Antibody mutations against a DNA-binding helix-turn-helix protein

The target is a DNA-binding helix-turn-helix protein: MNRFRVRSGALEKIMQERFLSVLELSKISGLSRPSLYSIINEKVSYVRVANCKKLADALEVSVEDIFFIENDDR

The starting antibody Fv, numbered sequentially along each chain: VH: EVQLVESGGGLIQPGGSLRLSCAASGFTLSSYGMSWVRQAPGKGLEWVSVIYLRGIISYADSVKGRFTISRDNSKNTLYLQMNSLRAEDTAVYYCARLSMVYGMDVWGQGTTVTVSS VL: DIQLTQSPSFLSASVGDRVTITCRASQGSKKALAWYQQKPGKAPKLLIYAASSLQSGVPSRFSGSGSGTEFTLTISSLQPEDFATYYCLHYWDVPTFGLGTKVEIK

Structure prediction before any mutation:
């Protein structure tokens, strides 16, 4: 089961390097500002694949630049 | 050497219009976000509008639909078109340069808008 | 939008006092928090950016700390020129100012 977790600080670093505000990223990615804050502040353990792809596509980076796959052994 | 100079303030009746200008010198306006911030007499700072360097714009709810922020990069100048003015729009209006690193690091001295019935 | 709660609204202090002003954000803002000083009739002046970085030309008695939702501005030894109103600003999203803290002479 693929479960995507944000790399601590990765999204913030990309935003700082590109001078992107949260409002701007929300508009180019289609994610709401509350969703972005949840990801940035790591308030959620996992991010849905669709949202990972939206962020990666908007920033023109790979999903793995922002997220990593965490194995969940049950 | 980095400066912002506002102009275009004045006395206007409710329902009237004004256009504020903010002339930038010492830096390229299109390389930064720019913001309008106002301060009513005896009150605190209130963000009004922003234009980010990529051209994305946002407004405070209190001015949305009445105010329009724009810039003319060839003149290195920021504008605020204010329509349907109300008494509560009475304030000193500042323009400020916005950086995602430094915040609002450069401010003009402000231009006063008075809307009186 | 992020809301900032700034406290206290005013304080009375004497020259030489240590002064602390607090700004709380309704959402985590990481370190995108700035502090401004404003004197009557003047534009605000940037003191601290990125929560704790001192702006060029600002005296070292000013310091900032915090991350996430809780931020402080500290003046280690208040000087006569420090009697002013202070504002916090969140700037990584729609810019948002705190309501201000007026520092008055006791």
């Amino acid at each position: 089961m693929n479960r995507f977790r944000v790399r601590s600080g990765a999204l913030e670093k990309i935003m700082q390097e590109r001078f992107l505000s949260v409002l701007e990223l929300s508009k180019i990615s289609g994610l709401s500002r509350p969703s972005l804050y949840s990801i940035i502040n790591e308030k959620v353990s996992y991010v849905r694949v669709a949202n990972c792809k939206k962020l990666a596509d908007a920033l023109e980076v790979s999903v793995e630049d922002i997220f990593f796959i965490e194995n969940d052994d049950r | 050497e980095v400066q912002l100079v506002e102009s275009g303030g004045g006395l206007i009746q409710p329902g009237g219009s004004l256009r504020l200008s903010c002339a930038a010198s010492g830096f390229t306006l299109s390389s930064y976000g720019m913001s309008w911030v106002r301060q009513a007499p005896g009150k605190g700072l209130e963000w009004v509008s922003v234009i980010y360097l990529r051209g994305i714009i946002s407004y405070a709810d209190s001015v949305k639909g009445r105010f329009t922020i724009s810039r003319d990069n060839s003149k290195n100048t920021l504008y605020l078109q204010m329509n349907s003015l109300r008494a509560e729009d009475t304030a000193v209006y500042y323009c400020a340069r916005l950086s995602m690193v430094y915040g609002m690091d450069v401010w003009g001295q402000g231009t006063t808008v008075t809307v009186s019935s | 939008d992020i809301q900032l709660t700034q406290s206290p609204s005013f304080l009375s202090a004497s020259v030489g006092d240590r002064v602390t002003i607090t700004c709380r954000a309704s959402q985590g803002s990481k370190k995108a928090l700035a502090w401004y000083q404003q004197k009557p009739g003047k534009a605000p002046k940037l003191l601290i950016y990125a929560a704790s970085s001192l702006q060029s030309g600002v005296p070292s008695r000013f310091s900032g700390s915090g991350s996430g939702t809780e931020f402080t501005l500290t003046i280690s030894s208040l000087q006569p020129e420090d009697f002013a109103t202070y504002y916090c600003l969140h700037y990584w999203d729609v810019p948002t100012f705190g309501l201000g803290t007026k520092v008055e002479i006791k």

All structures, and all judgments of whether a mutation strengthens, weakens or preserves binding, are computed rather than measured.

1. Q: Heavy-chain Ile56 rests against the target's Glu24 and Lys27. What does I56H do? A: The variant is predicted to bind more weakly, so the starting antibody remains the working design. It cannot be placed reliably on the target, but an aliphatic side chain may suit the hydrocarbon stems of these charged residues better than a polar ring does.

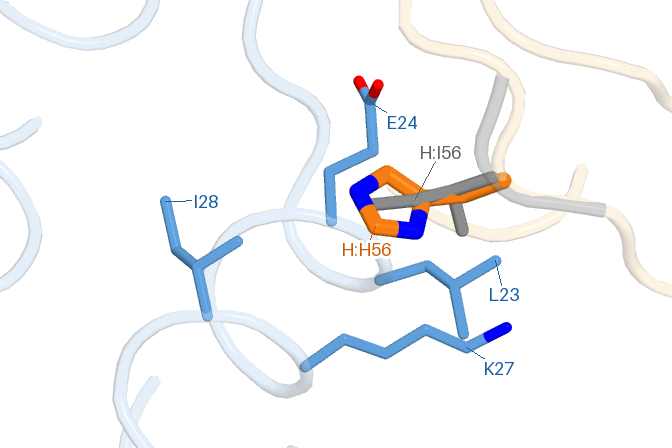
Heavy-chain I56H near target Leu23, Glu24, Lys27 and Ile28, with the old side chain gray, the new one orange and target residues blue. Each close-up shows one of several predicted models, with close polar atoms joined by dashes; the text counts only contacts that most of the models share.

2. Q: Heavy-chain Arg54 forms a salt bridge with target Glu24, touches Leu20 and hydrogen-bonds to the backbone of Arg18 and Phe19. Light-chain Lys30 pairs with target Glu12 and touches Ile40. How does R54V+K30I fare? A: It is about level by the score and is not kept. Its binding geometry is uncertain, and the contacts do not explain why giving up these charges costs so little.

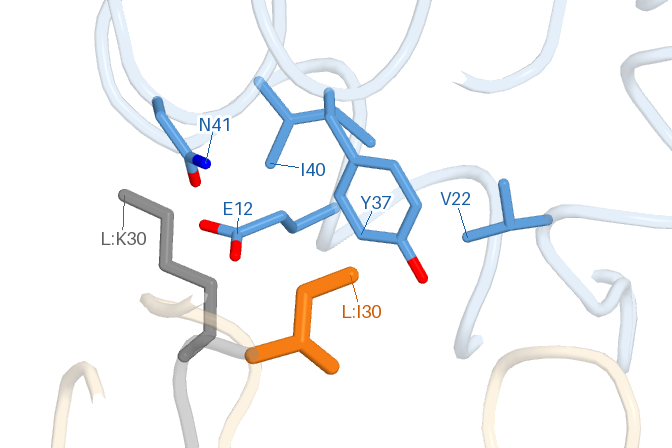
Light-chain K30I with target Glu12, Val22, Tyr37, Ile40 and Asn41.

3. Q: Light-chain Asp93 forms a salt bridge with target Arg33, hydrogen-bonds to Tyr37 and the Leu23 backbone, and lies against Val22. What follows from D93G? A: A predicted loss follows, and Asp93 stays. The new contacts are unresolved, but glycine has no carboxylate to accept those hydrogen bonds or balance the arginine's charge, which probably accounts for the result.

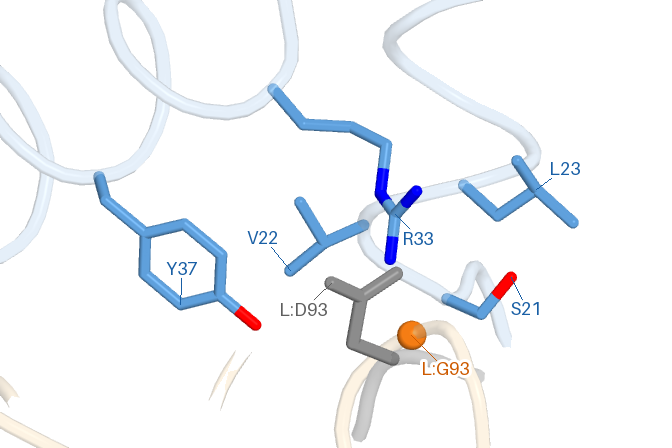
Light-chain D93G, overlaid on the earlier design's pose, with target Val22, Leu23, Arg33 and Tyr37.

4. Q: Light-chain Trp92 nestles among target Glu12, Met15, Val22 and Ile40 and hydrogen-bonds to the backbone of Leu20 and Val22. What is the effect of W92Q? A: The variant underperforms in silico and is dropped. No dependable pose emerges. Glutamine can still form hydrogen bonds, but it likely cannot cover this largely hydrophobic patch as the broad indole ring does.

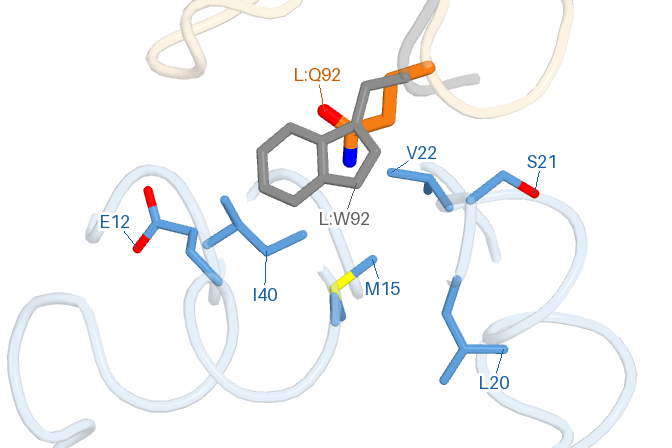
Light-chain W92Q, overlaid on the earlier design's pose, with target Glu12, Met15, Val22 and Ile40.

5. Q: Heavy-chain Val101 only grazes target Phe19, and light-chain Ala32 has no lasting target contact. What comes of V101P+A32N? A: This variant is predicted to bind more tightly and becomes the working design. Pro101 sits against Phe19, while Asn32 makes no consistent contact. Proline's ring suits aromatic neighbors and may also stiffen CDR-H3, although the two mutations' contributions cannot be separated.

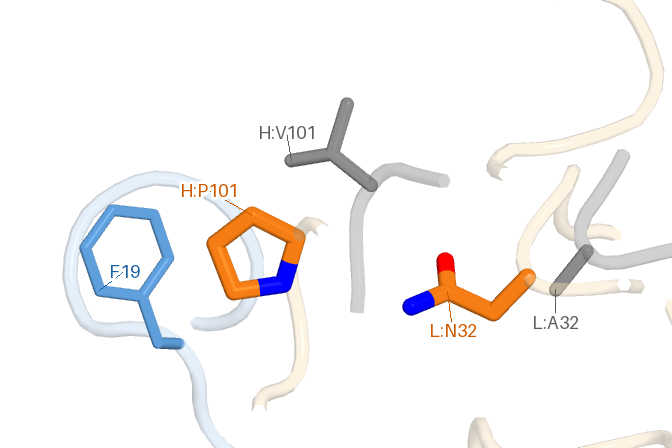
Heavy-chain V101P and light-chain A32N with target Phe19.

6. Q: Heavy-chain Arg54 engages target Glu24, Leu20 and the Arg18 backbone, while heavy-chain Ile57 brushes target Lys27. How does R54Y+I57F compare with the working design? A: It is far inferior by the score and is discarded, with no trustworthy structure to inspect. The lost salt bridge seems an incomplete explanation, since variant 2 also lacks it. One or both aromatic rings may be too bulky for CDR-H2.

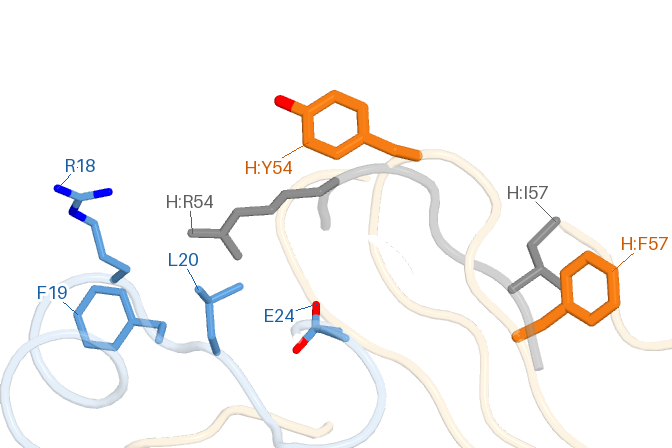
Heavy-chain R54Y+I57F with target Arg18, Phe19, Leu20 and Glu24.

7. Q: Light-chain Gln27 leans on target Tyr37, which light-chain Asp93 also contacts, along with Val22, Leu23 and Arg33. What does Q27H+D93N do? A: It brings a large predicted loss, and neither mutation is kept. The pose is uncertain. Asparagine has aspartate's shape without its charge, suggesting that the salt bridge to Arg33 matters, though His27 may share responsibility.

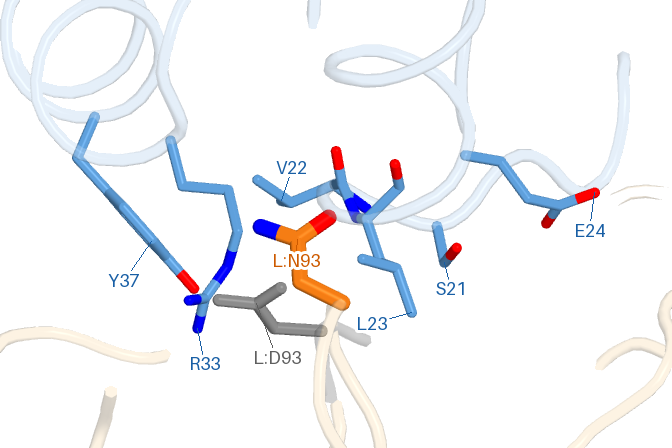
Light-chain D93N, overlaid on the earlier design's pose, with target Val22, Leu23, Arg33 and Tyr37.

8. Q: Heavy-chain Ser58 contacts target Leu23, and light-chain Val94 skims both Leu23 and Arg33. What happens with S58Y+V94T? A: The variant is predicted to bind much more weakly and is set aside. Its contacts cannot be read with confidence. Tyrosine might crowd Leu23, and threonine might put an unwelcome hydroxyl beside that nonpolar side chain.

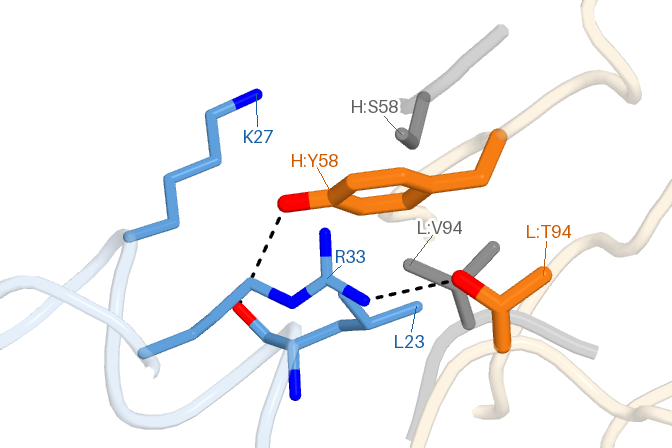
Heavy-chain S58Y and light-chain V94T with target Leu23, Lys27 and Arg33.

9. Q: Heavy-chain Ile57 lightly touches target Lys27, and light-chain Asp93 bonds to target Arg33, Tyr37 and the Leu23 backbone. How does I57E+D93I perform? A: It underperforms heavily in silico, leaving the working design unchanged. There is no reliable pose to show whether Glu57 reaches Lys27. Isoleucine cannot replace aspartate's polar bonds, a plausible cause given variant 3, but the glutamate could also contribute.

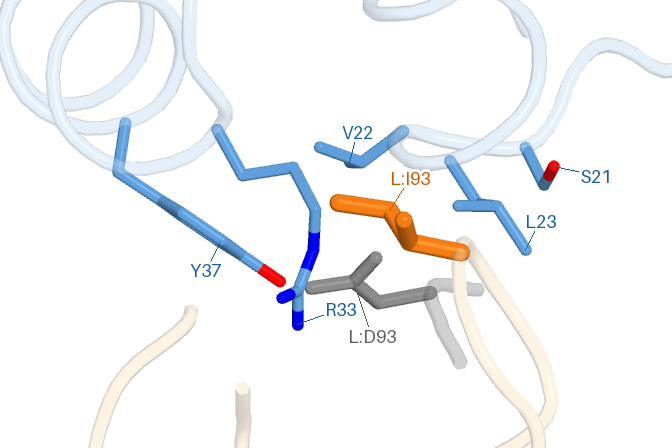
Light-chain D93I, overlaid on the earlier design's pose, with target Val22, Leu23, Arg33 and Tyr37.

10. Q: Heavy-chain Pro101 lies against target Phe19, whereas light-chain Ser29 has no regular partner on the target. What results from P101Q+S29K? A: The predicted loss is large, and the variant is rejected. Its placement is unresolved. Flexible, polar glutamine may give up both the ring contact and the loop rigidity of proline, while the part played by Lys29 is unknown.

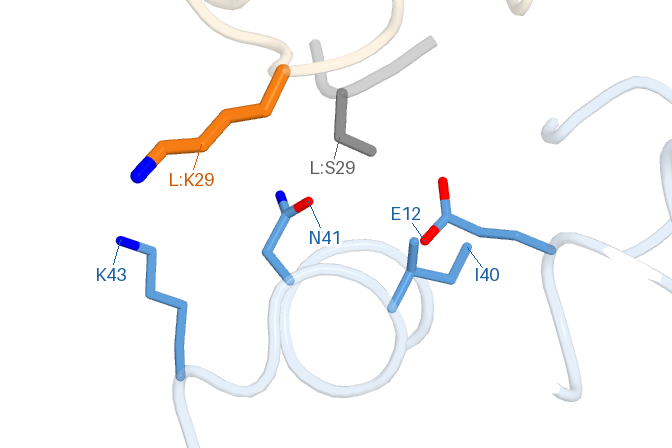
Light-chain S29K with target Glu12, Ile40, Asn41 and Lys43.

11. Q: Heavy-chain Ser58 touches target Leu23, and light-chain Lys30 now touches target Glu12 without a salt bridge. What does S58G+K30R do? A: Superior by the score, it becomes the working design. Gly58 only brushes Leu23, while Arg30 keeps the Glu12 contact and reaches target Gln16 with a hydrogen bond. Arginine's wider coverage of this helix may help, as may the extra room around Leu23.

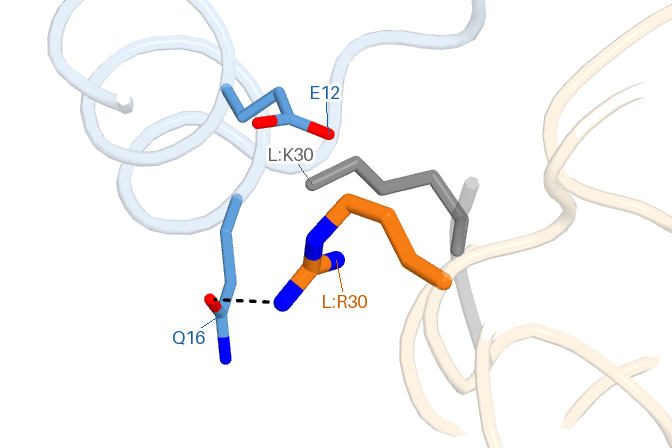
Light-chain K30R with target Glu12 and Gln16.

12. Q: Heavy-chain Gly58 grazes target Leu23, and light-chain Val94 now rests against it. How does G58P+V94T fare? A: It is predicted to bind far more weakly and is not carried forward. Pro58 meets Leu23, but Thr94 only skims Leu23 and Arg33. Heavy-chain Tyr52 loses Leu23 and light-chain Arg30 loses its packing against target Gln16, although heavy-chain Arg54 and Ile56 gain contacts. Sharing V94T with variant 8 makes threonine a suspect, but both variants also enlarge heavy-chain position 58.

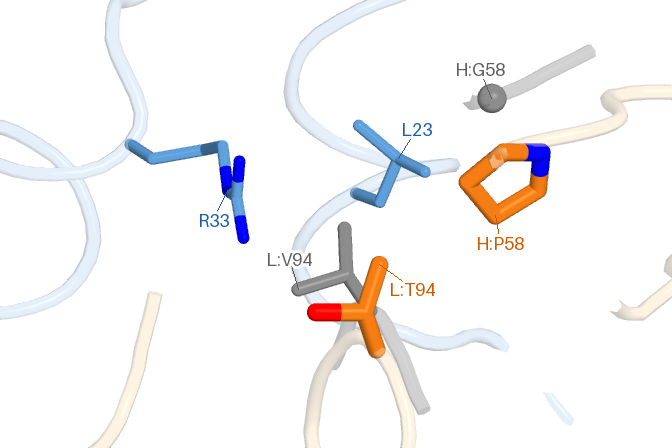
Light-chain V94T and heavy-chain G58P with target Leu23 and Arg33.

13. Q: Heavy-chain Leu53 makes no persistent contact with the target. What is the effect of L53A? A: The variant outperforms the working design in silico and replaces it. Ala53 has no persistent contact either, so direct interactions do not explain the gain. A smaller side chain might let CDR-H2 settle more favorably.

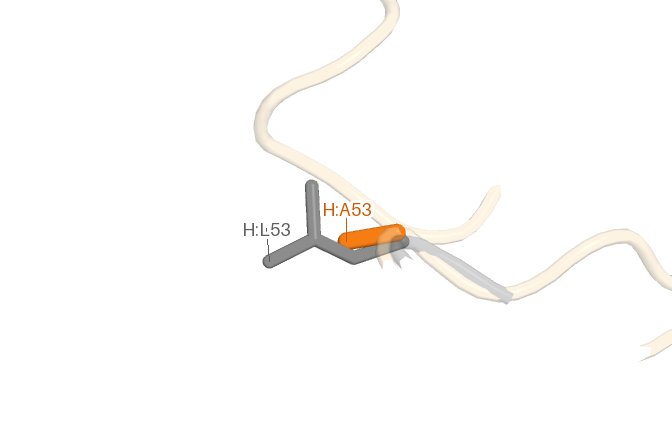
Heavy-chain L53A, with no target residue near enough to be drawn.

14. Q: Light-chain Arg30 now forms a salt bridge with target Glu12, and light-chain His90 just reaches target Tyr37. What comes of R30Y+H90V? A: The result is a predicted gain, and both mutations join the working design. Tyr30 lies across target Glu12 and Gln16, while Val90 has no stable contact. Light-chain Asn32 gains a hydrogen bond to Gln16, and heavy-chain Ile56 picks up target Leu23 as heavy-chain Tyr52 releases it. Covering this helix may matter more than pairing charges, though Val90 could help indirectly.

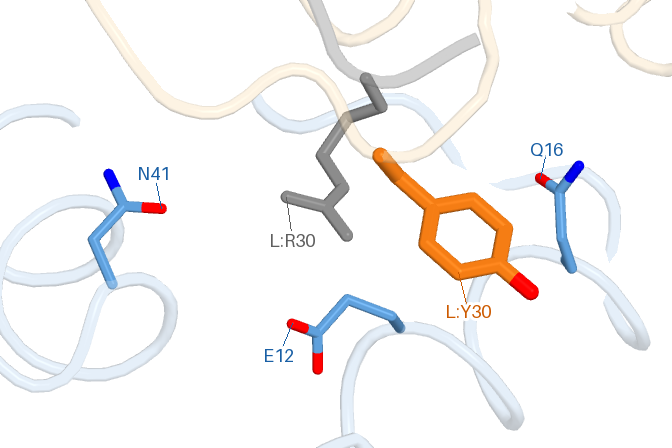
Light-chain R30Y with target Glu12, Gln16 and Asn41.

15. Q: Heavy-chain Pro101 contacts target Phe19, and light-chain Asp93 retains its network with target Val22, Leu23, Arg33 and Tyr37. What happens with P101W+D93W? A: The variant is much inferior by the score and is dropped. No credible pose is found. Tryptophan removes the charge facing Arg33, and its bulk may be hard to accommodate at either site.

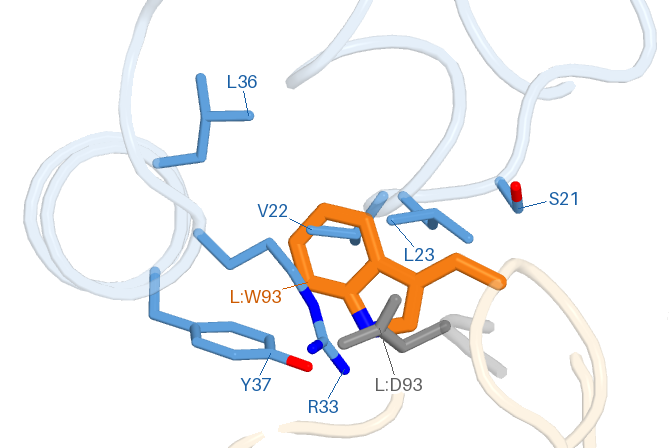
Light-chain D93W, overlaid on the earlier design's pose, with target Leu23, Arg33, Leu36 and Tyr37.

16. Q: Light-chain Tyr30 covers target Glu12 and Gln16, and light-chain Asn32 hydrogen-bonds to Gln16. How does Y30G+N32A perform? A: It suffers a large predicted loss, so the working design stands. Gly30 scarcely reaches Glu12, and Ala32 has no lasting contact. Losing the hold on this helix is the likely reason, though neither mutation is tested alone.

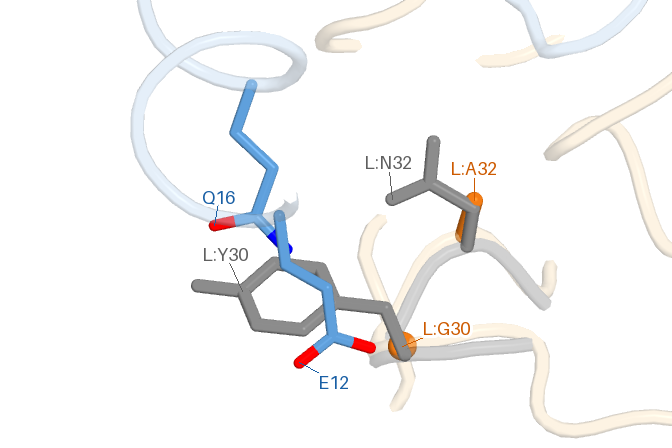
Light-chain Y30G+N32A with target Glu12 and Gln16.

The best design overall is variant 14, which differs from the start by heavy-chain L53A+S58G+V101P and light-chain K30Y+A32N+H90V. It is predicted to bind far more tightly than the starting antibody, and its interface is modelled with moderate confidence.

Its sequence: VH: EVQLVESGGGLIQPGGSLRLSCAASGFTLSSYGMSWVRQAPGKGLEWVSVIYARGIIGYADSVKGRFTISRDNSKNTLYLQMNSLRAEDTAVYYCARLSMPYGMDVWGQGTTVTVSS VL: DIQLTQSPSFLSASVGDRVTITCRASQGSYKNLAWYQQKPGKAPKLLIYAASSLQSGVPSRFSGSGSGTEFTLTISSLQPEDFATYYCLVYWDVPTFGLGTKVEIK

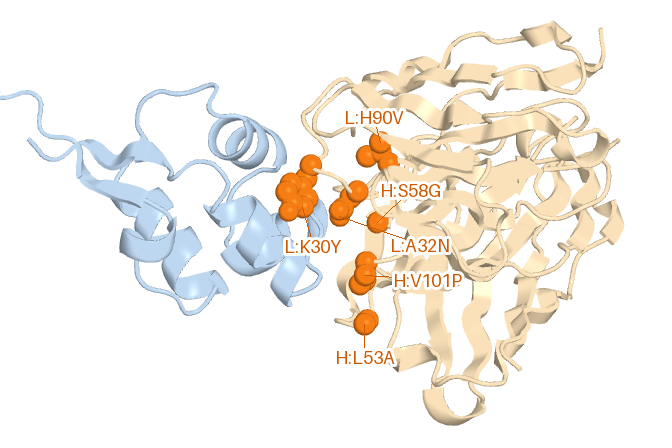
The whole final complex, with the target pale blue, the antibody pale orange and side chains that differ from the start as orange spheres.

What does this target want from a binder? The predictions favor two anchors in CDR-L3, each supported by a single mutation. Light-chain Trp92 supplies a broad ring for the patch around target Met15, Val22 and Ile40. Light-chain Asp93 supplies a compact negative group for target Arg33, Tyr37 and the Leu23 backbone, and every variant that replaces it underperforms in silico.

Around these anchors, the predictions favor aliphatic Ile56 on the heavy chain against target Leu23, Glu24 and Lys27, and a small alanine at heavy-chain position 53. Paired mutations give less direct support to heavy-chain Pro101 against target Phe19, to nonpolar light-chain Val94 and tiny heavy-chain Gly58 near target Leu23, and to a large side chain at light-chain position 30, with Asn32 alongside, facing target Glu12 and Gln16. Heavy-chain Tyr52, Arg54 and Met100 also line the modelled interface, although Tyr52 and Met100 are untested and Arg54 may be replaceable.

The predictions disfavor removing either anchor, putting histidine at heavy-chain position 56, or trimming light-chain positions 30 and 32 together. With less certainty about the individual causes, they also disfavor adding bulky rings to CDR-H2, exchanging heavy-chain Pro101 for glutamine or tryptophan, and placing threonine at light-chain position 94.